Scientist: The target is MliC, the membrane-bound lysozyme inhibitor of c-type lysozyme from Roseibium aggregatum.

Target sequence: MEKINPALRQLFAVLGLFVMVTNAAAQSLSMICENPGREYQVTYTLGNREIIVNPDTEQTRYRVLAVEEAEGKLIVAAQTPNGGPAVRVHFRPYRKMEYFVDGQVFQTDGCY

Starting minibinder: QMSFAEFHQKAARSGQEPFIELLRKFHAEYKRRAEGAESEEEAKRIFREVFDEVYEEYLRIKAEQQ

Predicted starting complex, target first:
């Protein structure tokens, strides 16, 4: 009774992951970023795995490739389909938006 | 005038190779011109100059696609 079958433990872990992923599908994080003289909104939709710039106006959509979520960090790497422009979006510990060209960060915008 | 962030976003939104190639051209040309820059102000000036040239090409390509 006190010993849980290893396969049953794995099933619970898988079910827990499904539940968390399902709940995360409704969640999003937003921040405001700026470059000289202009502000724009950056939204991470966890369930859809997208970064959306200016979701309420002329949207730019990036598909999430990777998420670094360690204690105190939330950093999202994203790229347009077909290997197009890429960004790396930091929500924690400091908010910023990194723009990539040819695999290198070319410009960084502060966010809040 | 459009900022670099806006230009990067527009290239991303379009998904079209000519605009993505313009980003690469901007990056390469800026690195080339700014390699010898001796101050932050000189590098900023070069950035604006190169970006203005690339943005004019962007506008020309947009117009030709209509």
């Amino acid at each position: 009774m006190e010993k849980i079958n290893p396969a049953l433990r794995q099933l619970f872990a898988v079910l827990g992951l499904f539940v968390m992923v399902t709940n995360a599908a409704a969640q999003s994080l937003s921040m405001i970023c700026e470059n000289p003289g202009r502000e724009y909104q950056v939204t991470y939709t966890l369930g859809n795995r997208e970064i959306i710039v200016n979701p309420d106006t002329e949207q730019t959509r990036y598909r999430v490739l990777a998420v670094e979520e360690a204690e105190g960090k939330l950093i999202v790497a994203a790229q347009t389909p077909n290997g197009g422009p890429a960004v790396r979006v930091h929500f924690r510990p400091y908010r910023k938006m990194e723009y990539f060209v040819d695999g290198q960060v070319f410009q960084t915008d502060g966010c809040y | 005038q459009m900022s670099f962030a806006e230009f990067h976003q527009k290239a991303a939104r379009s998904g079209q190779e000519p605009f993505i190639e313009l980003l690469r051209k901007f990056h390469a040309e800026y690195k080339r011109r700014a390699e010898g820059a001796e101050s932050e102000e000189e590098a900023k000036r070069i950035f604006r100059e190169v970006f203005d040239e690339v943005y004019e090409e962007y506008l020309r390509i947009k117009a030709e696609q209509q």

All structures and binding effects discussed here are computed, not measured.

What does Q9→Y do in the binder's first helix?

Colleague: It is predicted to impair binding, so the starting design remains our reference. The glutamine lies against the target's V53 and T60 and hydrogen-bonds to its Y99. The tyrosine variant cannot be placed reliably on the target, so a poor fit of the larger ring is only a guess.

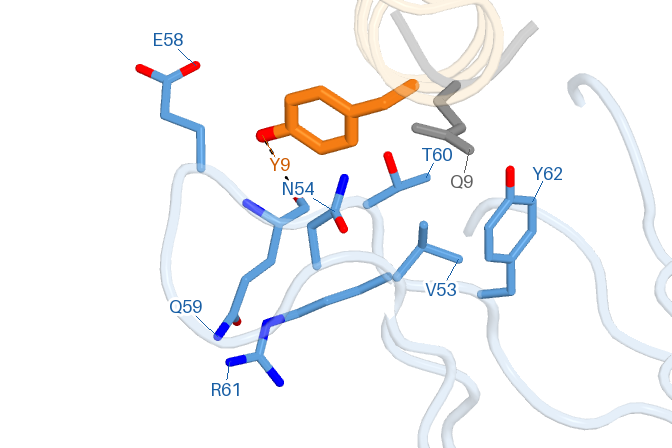
Q9→Y, with the old side chain in gray, the new one in orange and target residues, including V53, T60 and Y62, in blue. Only one of the repeated predictions is pictured each time, with dashes for its possible hydrogen bonds; the description keeps to bonds found in a majority of the models.

Scientist: What about A11→V, in the same helix?

Colleague: That is expected to enhance affinity greatly, and the variant becomes the reference. Alanine and valine both just graze the target's P85. Nearby, binder R13 gains packing against target Q59 and T60, while binder K10 loses its salt bridge to target E58. These shifts don't readily explain so large a gain.

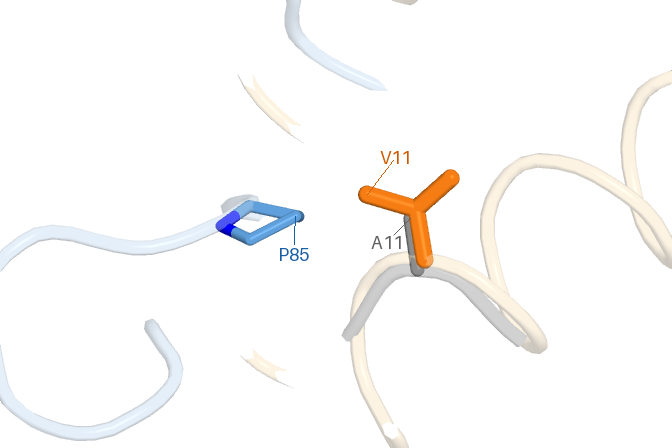
A11→V beside the target's P85.

Scientist: And A5→L, near the start of that helix?

Colleague: It is predicted to destabilize the complex severely, so we keep alanine. Its methyl group nestles among the target's N35, Y40 and Y99. With leucine, no dependable bound arrangement emerges, perhaps because the space is too tight for it.

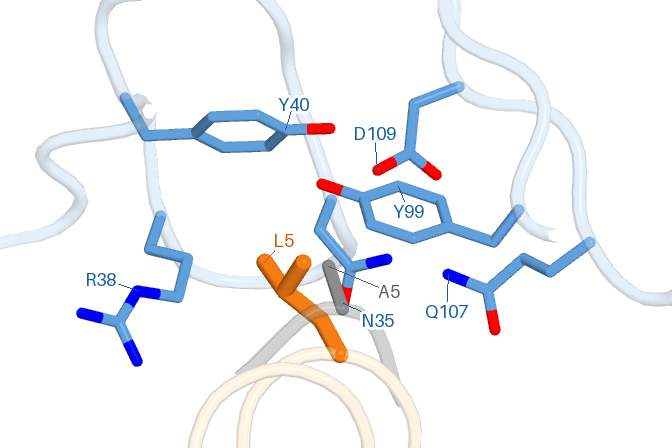
A5→L with target residues including N35, Y40 and Y99.

Scientist: How does F4→T fare next door?

Colleague: It is predicted to be very harmful and is dropped. The phenylalanine rests against the target's Y99, F106 and Q107, whereas threonine offers just a hydrogen bond to Q107. Target F106 also gains contact with binder L23 but loses binder Y30. A small polar group apparently cannot replace a ring covering this aromatic surface.

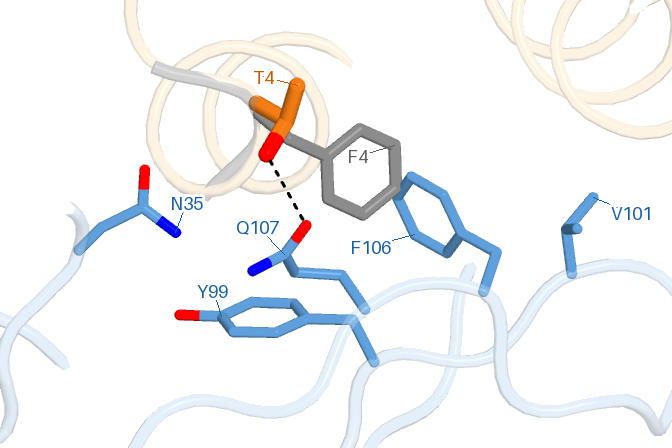
F4→T near the target's Y99, F106 and Q107.

Scientist: Back at binder position 9, what comes of Q9→H?

Colleague: Histidine is predicted to be tolerated, with no real gain, so the reference stands. It preserves the packing with target V53 and T60 and the hydrogen bond to Y99, and also leans on Y40 and Y99. Unlike tyrosine, it may be compact enough to fill glutamine's role.

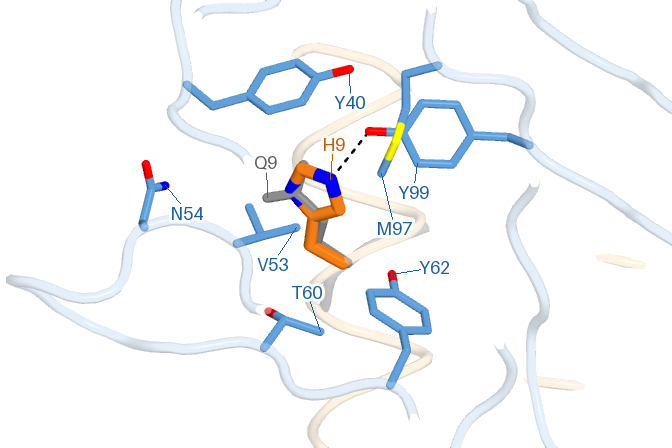
Q9→H among the target's Y40, V53, T60 and Y99.

Scientist: What happens with E6→L in the first helix?

Colleague: Predicted binding hardly changes, and the edit isn't kept. Leucine gives up the salt bridge with target R38 but still lies against that arginine. Binder F4 and A5 trade some packing for backbone hydrogen bonds to target Q107, which may offset the loss.

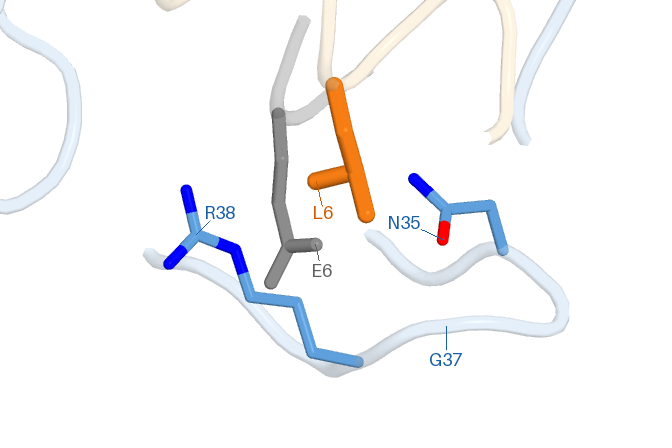
E6→L with the target's N35, G37 and R38.

Scientist: And E6→W?

Colleague: That is expected to reduce affinity, so glutamate stays. Tryptophan also touches target R38 without a salt bridge, but here no new contacts appear elsewhere. The uncompensated loss, or the ring's bulk, could account for the difference from leucine.

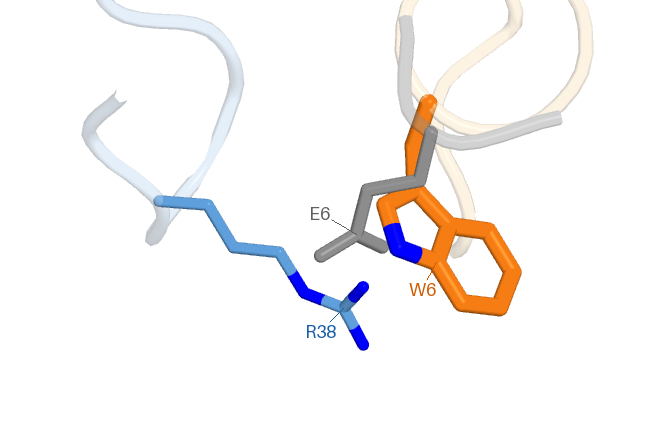
E6→W beside the target's R38.

Scientist: Farther along the helix, what does R13→L do?

Colleague: It is predicted to be damaging and is set aside. The arginine runs along the target's E58, Q59 and T60, forming a salt bridge with E58 and a hydrogen bond with T60. Leucine retains only the packing against E58. Other contacts shift too, but this polar patch seems to prefer a charged hydrogen-bond donor.

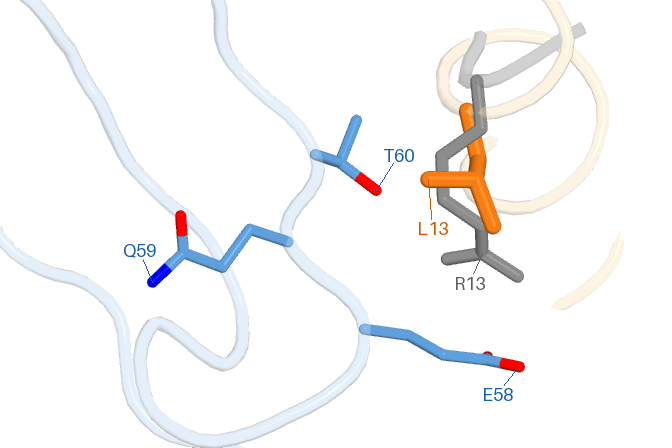
R13→L with the target's E58, Q59 and T60.

Scientist: In the binder's second helix, how about H27→A?

Colleague: The edit is predicted to improve binding and joins V11 in the reference. Alanine loses histidine's packing and hydrogen bond with target Q104 but still meets V101 and F106. Among several shifts elsewhere, binder L23 reaches target P85 and binder Q9 settles against target Y99, while binder F4 leaves it. A smaller side chain may let the helices seat better.

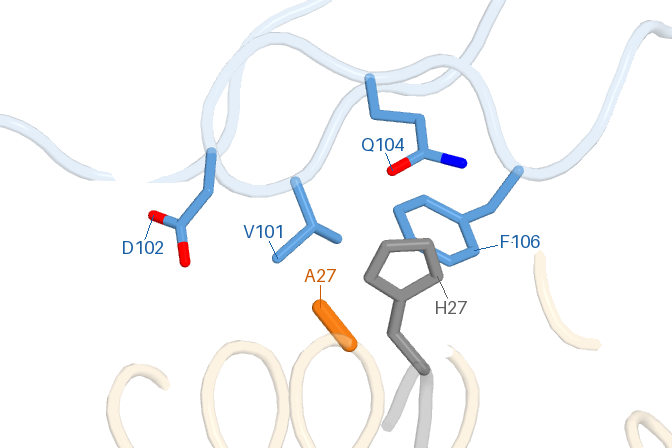
H27→A near the target's V101, Q104 and F106.

Scientist: What about R24→E on that helix?

Colleague: It is predicted to destabilize the complex, so arginine is retained. The arginine forms a salt bridge with target D102 and a hydrogen bond to the backbone of target G83. Glutamate makes neither and puts a negative charge near D102, which probably repels it.

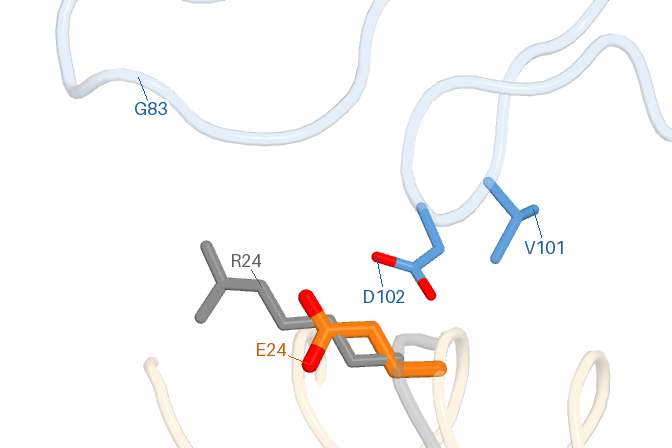
R24→E with the target's G83, V101 and D102.

Scientist: And F47→Y, in the third helix?

Colleague: Affinity is expected to fall, and the reference is unchanged. Phenylalanine sits against target F106, while tyrosine only brushes F106 and Q107. Binder F26 loses its hold on F106 too. The added hydroxyl may disturb this nonpolar cluster, outweighing new contacts with target V101 and Q104.

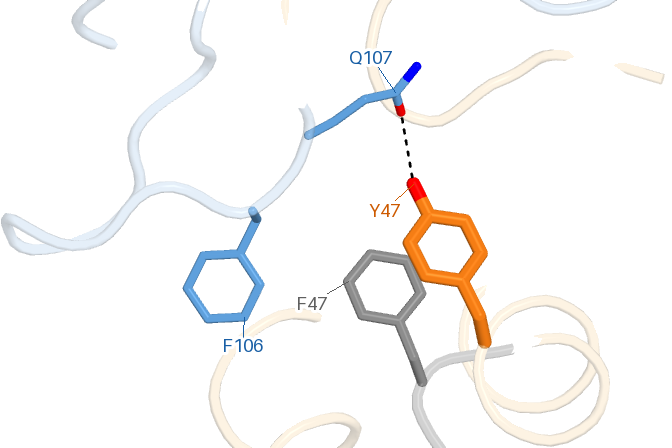
F47→Y beside the target's F106 and Q107.

Scientist: Returning to the second helix, what does A27→Y give?

Colleague: It is predicted to impair binding sharply, so alanine stays. Tyrosine touches more of the target, adding D102 and Q104 to V101 and F106. However, binder A5 and R24 lose hydrogen bonds to target Q107 and G83, respectively. Taken with histidine, this suggests that bulk here shifts the binder out of its best seating.

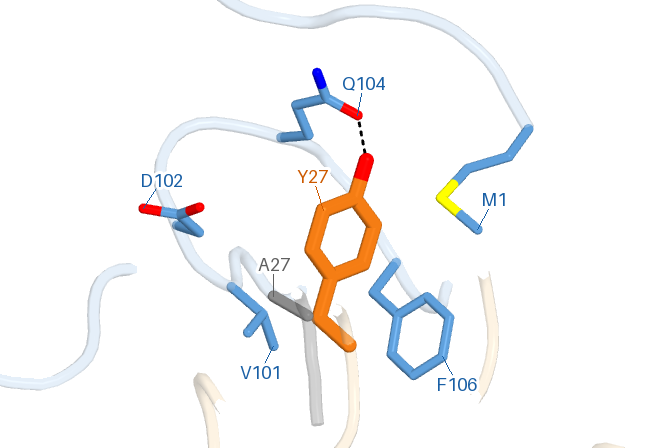
A27→Y among the target's V101, D102, Q104 and F106.

Scientist: How does E6→Q compare?

Colleague: It is predicted to be harmless but no better, and isn't adopted. In the current reference, the glutamate only skims the target's N35 and R38, so there is no salt bridge to lose. Glutamine rests against R38 without evident benefit.

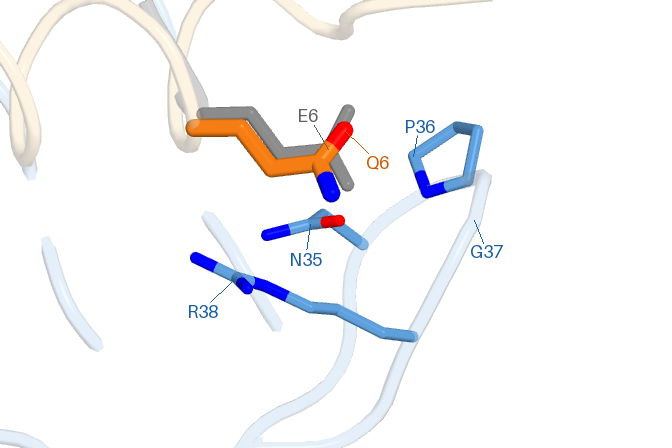
E6→Q near the target's N35 and R38.

Scientist: What about A12→S, also in the first helix?

Colleague: Expected affinity is about the same, so we keep alanine. It packs against the target's Y62 and P85. Serine instead hydrogen-bonds through its own backbone to target T80, and also bonds to the backbone of P85. With gains and losses elsewhere, the exchange looks roughly even.

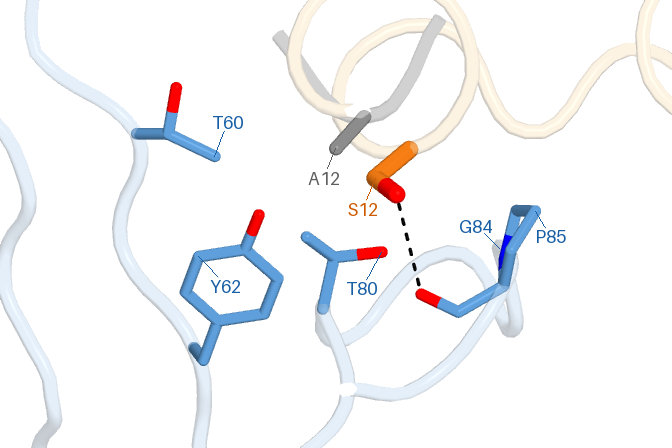
A12→S with the target's Y62, T80 and P85.

Scientist: And E6→D?

Colleague: Aspartate is predicted to stabilize the complex and enters the reference. Where glutamate made only glancing contact, it hydrogen-bonds to target N35 and lies against R38 in a salt bridge. Binder S3 and K31 also gain hydrogen bonds to target N35 and Q104, respectively. The shorter side chain may hold its carboxylate where it can engage N35 and R38 together.

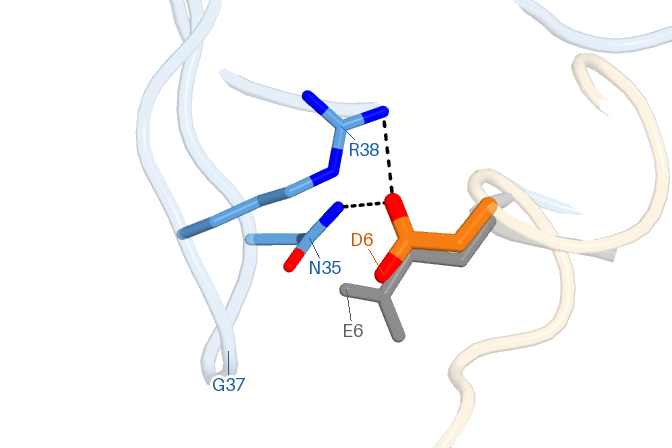
E6→D beside the target's N35, G37 and R38.

Scientist: What does F47→N do in the third helix?

Colleague: It is predicted to be highly damaging and is discarded. Asparagine scarcely reaches target F106, and new contacts from binder F4 to target Y99 and Q107 don't make up for it. As with tyrosine, a more polar side chain seems ill suited here, and removing the ring may also weaken the binder's core.

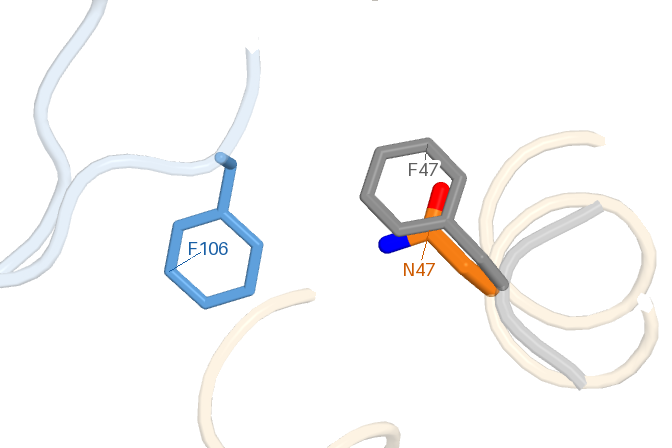
F47→N beside the target's F106.

Scientist: How does R13→L fare against the present reference?

Colleague: Again it is predicted to be harmful, so arginine remains. Leucine still touches target E58, but loses the salt bridge there, the packing with Q59 and the hydrogen bond to T60. Seeing this in two backgrounds strengthens the inference that arginine's polar contacts matter.

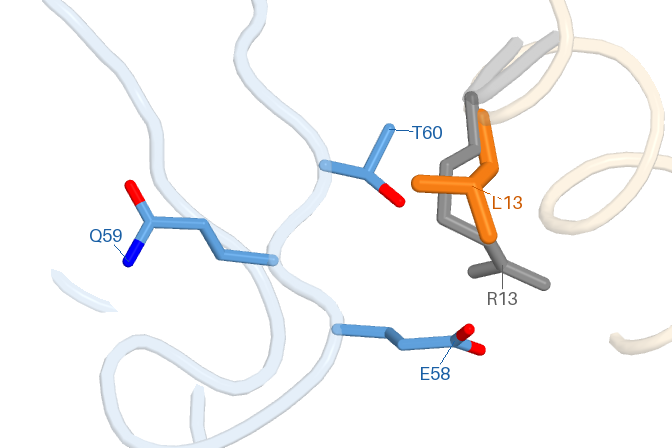
R13→L alongside the target's E58, Q59 and T60.

Scientist: Which design is best overall?

Colleague: The one carrying E6→D + A11→V + H27→A, which is predicted to bind far better than the start and has a confidently modelled interface.

Final sequence: QMSFADFHQKVARSGQEPFIELLRKFAAEYKRRAEGAESEEEAKRIFREVFDEVYEEYLRIKAEQQ

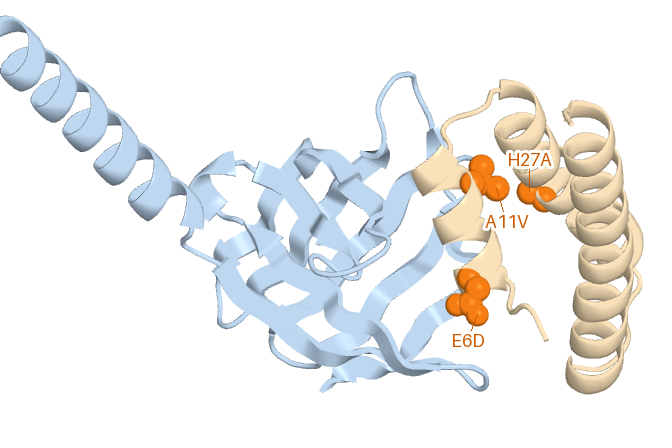
The whole final complex, with the target in pale blue, the binder in pale orange and the side chains of binder D6, V11 and A27 as orange spheres.

Scientist: So what does this target want from a binder?

Colleague: The predictions favor aromatic packing around target F106, supplied by binder F4 and F47 with F26 and Y30 alongside. They also favor complementary charges: binder D6 facing target R38 and N35, binder R13 facing target E58 and T60, and binder R24 facing target D102.

Binder positions 5 and 27 do best with alanine among the residues tried. Position 9 accepts glutamine or histidine, both hydrogen-bonding to target Y99, and position 12 accepts alanine or serine. Valine is strongly preferred to alanine at position 11, beside target P85, though the reason is unclear.

On the binder, the predictions argue against bulk at 5 and 27, tyrosine at 9, tryptophan at 6, more polar replacements for F4 or F47, leucine at 13 and a negative charge at 24.